User: The target is the ascorbate-specific PTS system EIIA component from Fusobacterium, and the binder is a nanobody.

Target sequence: MLKNAVKGRVNIVENVNDWKEAITLAAKPLVEDGSVENSYIDAMIANVNKFGTYIVIAPKVAMPHSRPEDGVNKNCVSLLKVNEGVLFEGEEEKVYVFFVLGAVNSDSHIETLMELMELIEDEEKIDEIIEAGNVQEIMDLI

Starting design: QVQLVESGGGLVQAGGSLRLSCAASGSGTIFFQSGWYRQAPGKQRELVAAITKSGNIRYADSVKGRFTLSRDNAKNTVYLQMNSLKPEDTAVYYCNVFGAGTYWGQGTQVTVSS

Predicted starting complex, target first:
Amino acid sequence: MLKNAVKGRVNIVENVNDWKEAITLAAKPLVEDGSVENSYIDAMIANVNKFGTYIVIAPKVAMPHSRPEDGVNKNCVSLLKVNEGVLFEGEEEKVYVFFVLGAVNSDSHIETLMELMELIEDEEKIDEIIEAGNVQEIMDLI
Amino acid sequence: QVQLVESGGGLVQAGGSLRLSCAASGSGTIFFQSGWYRQAPGKQRELVAAITKSGNIRYADSVKGRFTLSRDNAKNTVYLQMNSLKPEDTAVYYCNVFGAGTYWGQGTQVTVSS
């Protein structure tokens, strides 16, 4: 269940310096609870530098992730909302919602991922998350 | 592990057409998104077109109306029909699939001459 998977791992910040900080802050709860190692953050940032902005998977939404061997200990997902948005290099539109995803192998937590994609494709729901004033309002929308 | 095989690239005159295909094989991993990115020399890799599991399709503004992405789920294959090609479409085109992990093809060169 997506709601249970993100519980305690949803945060809101007003702004960040750049997309690297957004990824770092989004992953921070997962490092703190042992779901991922700090090396996973490094790997996600390296992926964007190497492969570009493929993590921007819908308007206003990014899903940073890397491979299990880069430091995933448990299946996990977090949500960071950046109220002022983040502009990636070469992109015309800001990203406001960051879902960090960790999977222990390529076949794990498919049901949670399907729920996440349904949420991400729901533009109205994403807009409601962007407008939310606090974490509890975000949790009520999931 | 997922393996991606790209085909269909080549040299074409401006105004011409090419059809790229990307066949996925290997594991039974469900993909959220499949699509095409491209990278010209000295530039960052950029989205061309992507299709989600639910069937929603995104196109880069620069290709909208000229390129069509389609999918054959029975063959685990996505296709990119590229019409009205321009010299600025010249790049290496990479297939990408995205699920619990992400996988990239080795790339296929598309060159559009004036």

How does this design sit on the target?

Expert: Everything here, structures and outcomes alike, is computed rather than measured. Numbering is sequential along each chain, not by an antibody scheme.

In CDR1, T29 meets target S106, I30 meets I110, and F32 rests on the helical residues L113, M114 and M117. In CDR2, T52 hydrogen-bonds to target E121 and R58 to the backbone of I57. In CDR3, F98 lies against target M63 and H65, A100 against S106, T102 against Y54 and H65, and Y103 against R67. Framework Y37, R45 and W104 cover the target's F51 and Y54. The best design so far serves as the template.

User: If we introduce F to Y at position 98 and T to F at position 102, should the binder improve?

Expert: No, expect a decline. Y98 hydrogen-bonds to the target backbone at Y54 and I55, and F102 stays against Y54 and H65, but binder Y103 leaves target R67. The added bulk may cost more than the new bonds return.

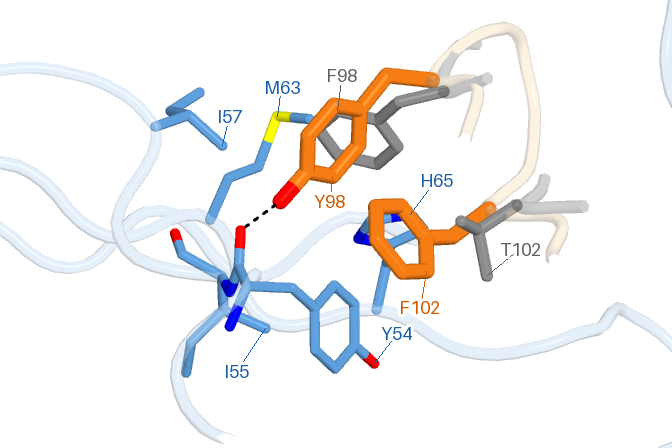
F to Y at position 98 and T to F at position 102 near target Y54, I55 and H65, with old side chains gray, new ones orange and target residues blue. Dashes in these pictures mark polar contacts in a single prediction; some don't hold up in repeat predictions, and the text doesn't count them.

User: What would you expect R to D at position 58 and A to L at position 100 to do to binding?

Expert: Probably weaken it. The mutant has no reliable pose. Losing the arginine's bond to target I57 or crowding target S106 could be responsible.

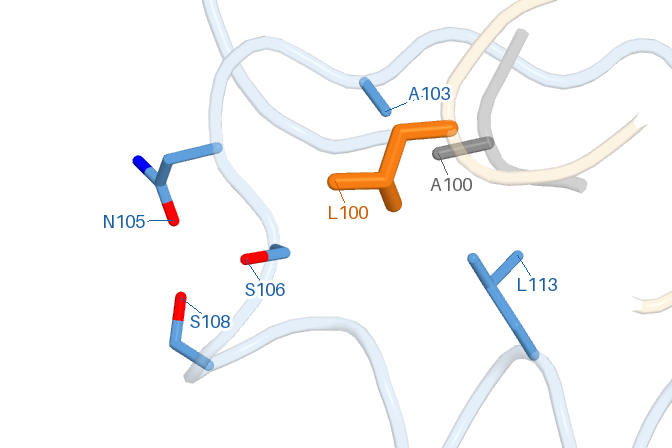
A to L at position 100 near target A103, N105 and S106.

User: What's the verdict on T to A at position 29 with R to K at position 58?

Expert: Unfavourable, with weaker predicted binding. K58 keeps the bond to the backbone of target I57 but no longer packs there, and A29 only grazes target S106. Either loss may matter.

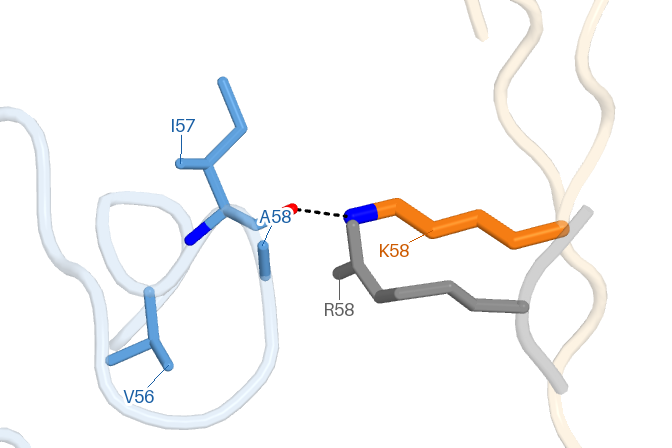
R to K at position 58 near target V56, I57 and A58.

User: Estimate whether F to R at position 32 with F to I at position 98 improves, impairs or maintains binding.

Expert: Likely impairs it greatly. No dependable pose emerges. A charge facing the target's hydrophobic L113, M114 and M117 is a plausible cause, but the edits are not separated.

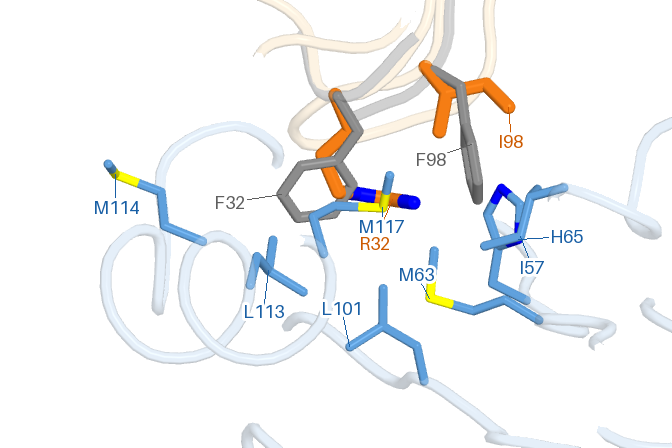
F to R at position 32 and F to I at position 98, overlaid on the template's pose near target M63, L113 and M117.

User: If we introduce T to S at position 52 and S to N at position 54, should the binder improve?

Expert: No, expect no meaningful change. S52 gives up the hydrogen bond to target E121, while N54 brushes E118 instead of E121. That bond appears dispensable.

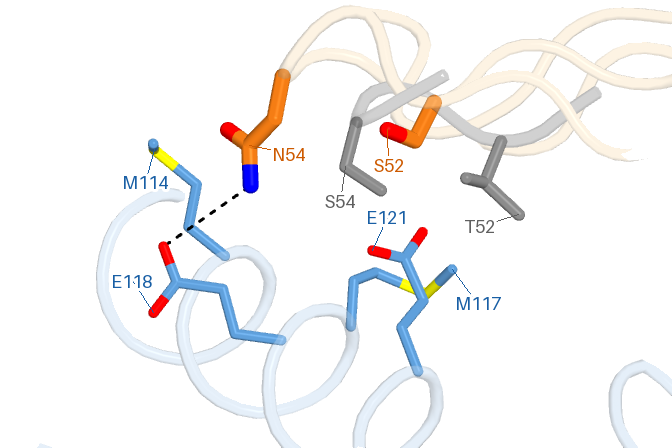
T to S at position 52 and S to N at position 54 near target E118 and E121.

User: What would G to Q at position 101 do to binding, if anything?

Expert: Probably strengthen it greatly, and this mutant becomes the template. Glycine hardly reaches target H65, whereas glutamine settles against target P68. Binder T102 gains a hydrogen bond to H65, though Y103 loses target R67. The new side chain may both fill space and steady a flexible loop.

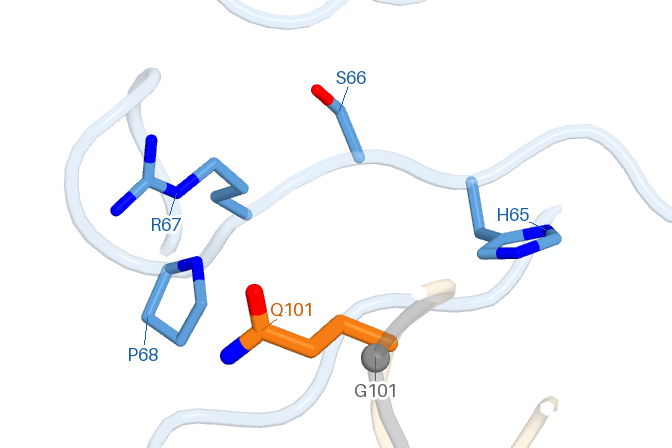
G to Q at position 101 near target H65, R67 and P68.

User: What's the verdict on N to I at position 56?

Expert: Neutral, with predicted binding unchanged. Isoleucine rests on target E121, which asparagine only skims, but a hydrocarbon presumably gains little beside a charged residue.

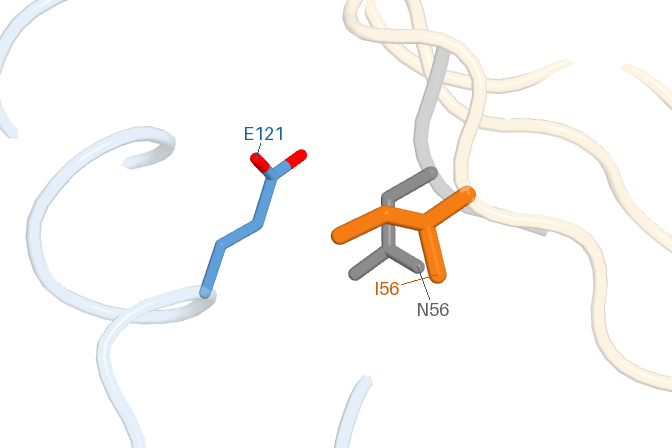
N to I at position 56 beside target E121.

User: Estimate how T to V at position 102 affects binding.

Expert: Likely maintains it. Valine, shaped much like threonine, sits against target Y54 and H65. The hydroxyl's bond to H65 disappears, but the backbone of binder G99 forms one, which may compensate.

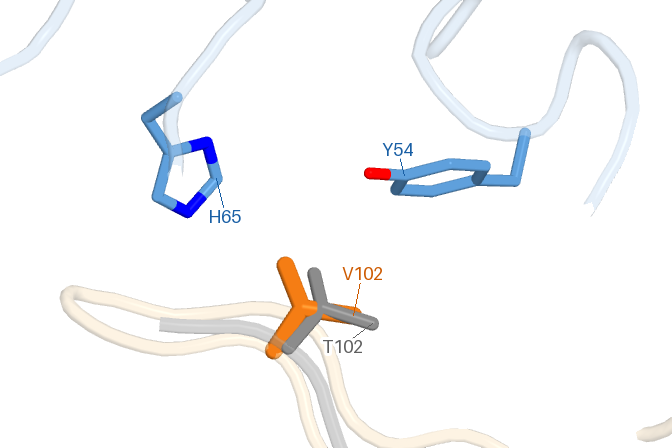
T to V at position 102 beside target Y54 and H65.

User: Should G to E at position 28 with S to R at position 54 improve the binder?

Expert: No, expect little difference. In this template S54 hydrogen-bonds to target E121, and R54 trades that for a salt bridge with E118. E28 scarcely reaches target S106. The exchange seems roughly even.

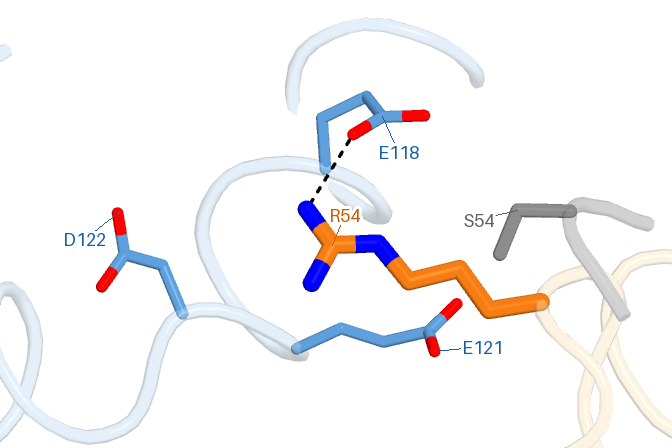
S to R at position 54 near target E118, E121 and D122.

User: What would you expect T to Y at position 102 to do to binding?

Expert: Probably weaken it. The ring lies on target Y54 and H65 without threonine's hydrogen bond, and binder F98 loses contact with H65. Since valine is tolerated, bulk is the likelier problem.

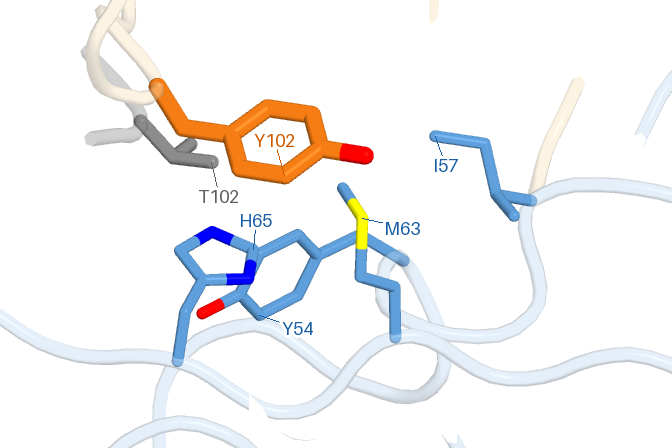
T to Y at position 102 near target Y54, M63 and H65.

User: What's the verdict on N to D at position 56?

Expert: Unfavourable, with weaker binding expected. A glancing neutral contact becomes a negative charge close to target E121. Asparagine and isoleucine both fit here, which points to repulsion.

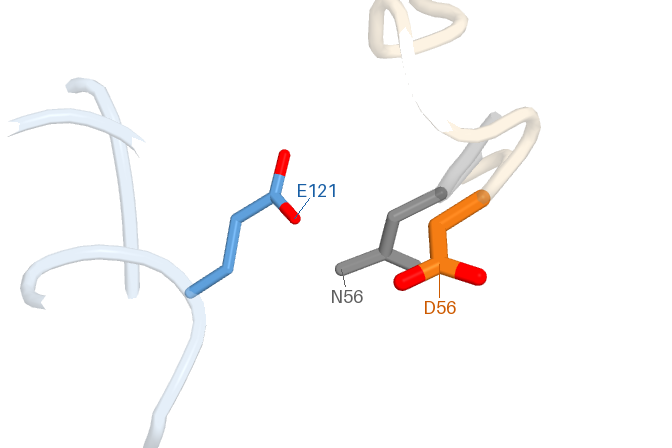
N to D at position 56 beside target E121.

User: Estimate how S to R at position 54 alone affects binding.

Expert: Likely maintains it. Arginine leans on target E121 in place of serine's hydrogen bond. No salt bridge appears this time, so a nearby opposite charge is no guarantee of a gain.

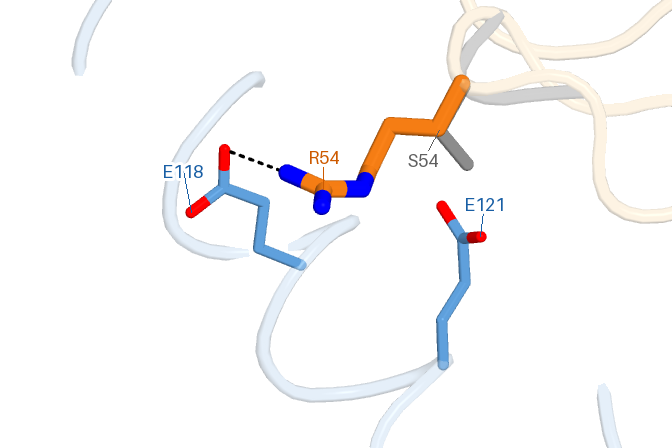
S to R at position 54 near target E118 and E121.

User: If we introduce F to D at position 98, should the binder improve?

Expert: No, expect a steep decline. Aspartate hydrogen-bonds to target H65 but abandons the ring's packing against M63, H65 and L101. Binder F32 also loses target I110 and M114. Placing a charge in this largely hydrophobic site is probably costly.

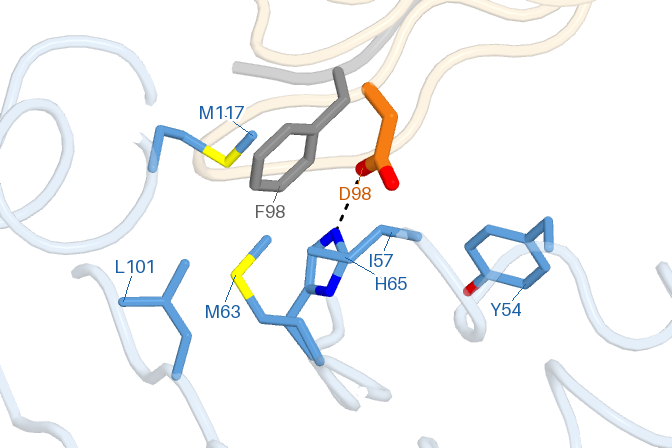
F to D at position 98 near target M63, H65 and L101.

User: What would F to Y at position 98 do to binding on its own?

Expert: Probably weaken it greatly. Tyrosine keeps target H65 and reaches I57 but loses M63 and L101, and the backbone bonds seen alongside F102 are absent. The site seems to accommodate the extra hydroxyl poorly.

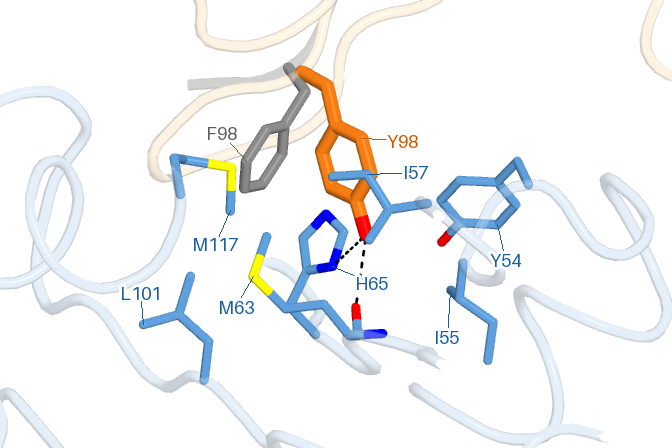
F to Y at position 98 near target I57, M63, H65 and L101.

User: What's the verdict on S to F at position 27 with S to G at position 54?

Expert: Unfavourable, as predicted binding weakens. F27 only brushes target D107, and G54 lets go of target E121. Arginine loses the same hydrogen bond without harm, so the contacts do not fully explain this.

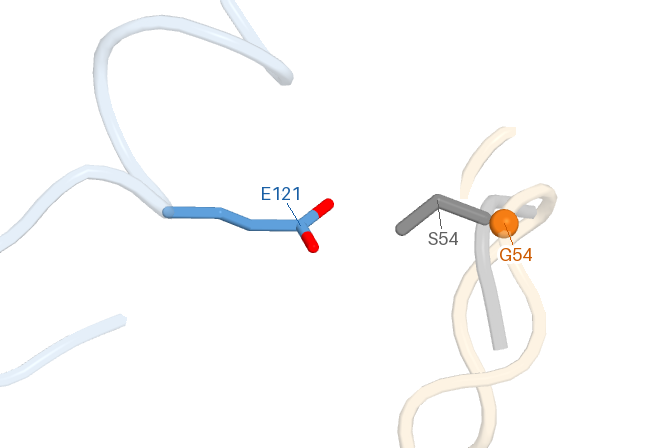
S to G at position 54 beside target E121.

User: Estimate how F to L at position 32 with F to L at position 98 affects binding.

Expert: Likely improves it, and both edits join Q101 in the template. L32 holds target L113, M114 and M117 but drops I110, and L98 holds target M63 and H65 but drops L101. Binder K53 now reaches target M114. Smaller hydrophobic side chains may let the surfaces settle together, though neither edit can be credited alone.

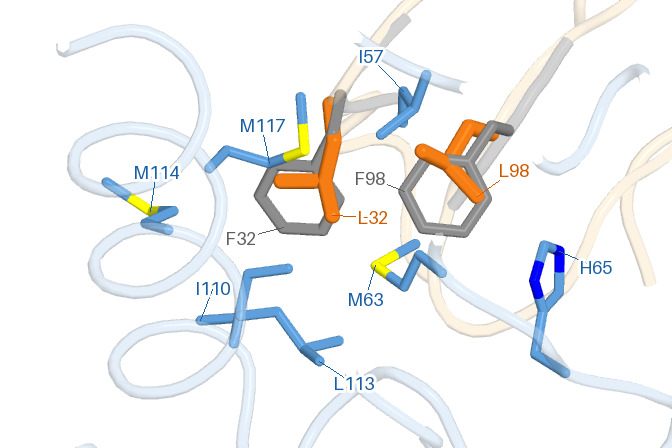
F to L at positions 32 and 98 near target M63, H65, L113, M114 and M117.

User: Should S to R at position 54 with L to G at position 98 improve the binder?

Expert: No, expect a large decline. R54 still bonds with target E121, but G98 has no side chain to offer M63 and H65, and binder L32 and K53 both lose target M114. The arginine edit alone is neutral on the previous template, so glycine is the likely cause.

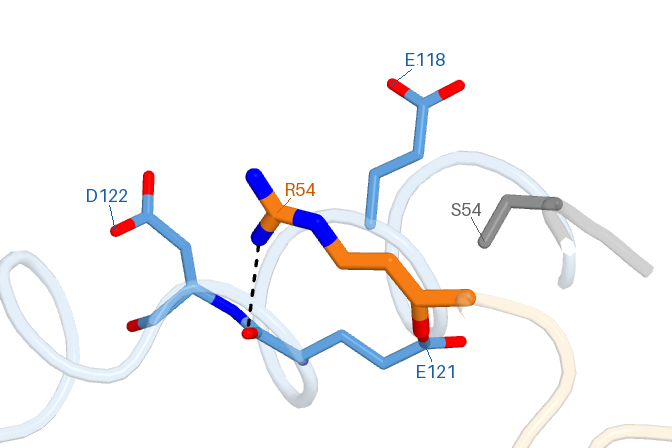
S to R at position 54 near target E118, E121 and D122.

User: What would K to N at position 53 and A to S at position 100 do to binding?

Expert: Probably nothing. S100 keeps alanine's contact with target S106 and adds a hydrogen bond to its backbone, while N53 nearly loses target M114. The effects may cancel, or both may be small.

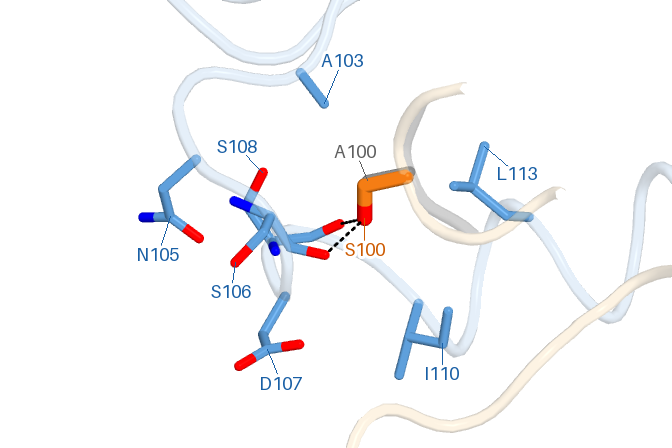
A to S at position 100 near target N105, S106 and D107.

User: Which design comes out best?

Expert: The one carrying G to Q at position 101 and F to L at positions 32 and 98. It is predicted to bind far better than the start, with a confidently modelled interface in which Q101 lies against target R67 rather than neighbouring P68.

Final design: QVQLVESGGGLVQAGGSLRLSCAASGSGTIFLQSGWYRQAPGKQRELVAAITKSGNIRYADSVKGRFTLSRDNAKNTVYLQMNSLKPEDTAVYYCNVLGAQTYWGQGTQVTVSS

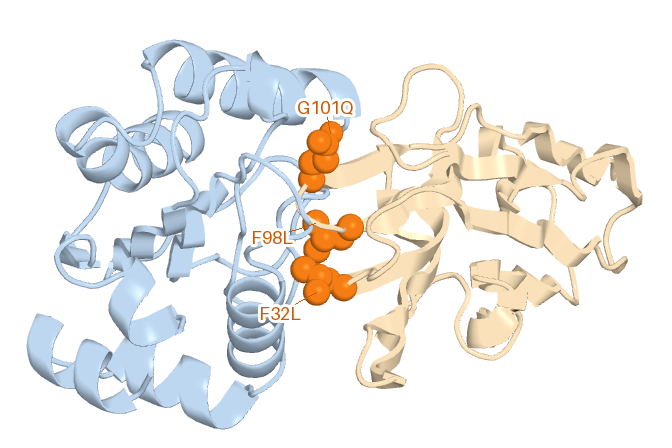
The final complex, with the target pale blue, the binder pale orange and side chains that differ from the start as orange spheres.

User: What does this target want from a binder?

Expert: The predictions favour hydrophobic side chains at binder position 32, against target L113, M114 and M117, and at 98, against target M63 and H65. A pair of leucines does best among those tried. They also favour glutamine over glycine at 101, and a compact threonine or valine at 102. Binder R58 on target I57 and the framework over target F51 and Y54 remain in place, though their individual contributions are untested. Extra polar contacts from positions 54 and 100 bring no evident gain.

The predictions argue against aspartate, tyrosine and probably glycine at 98, an aromatic ring at 102, and a negative charge at 56 beside target E121. Arginine at 32 and replacements for R58 also look risky, although they appear only alongside other edits.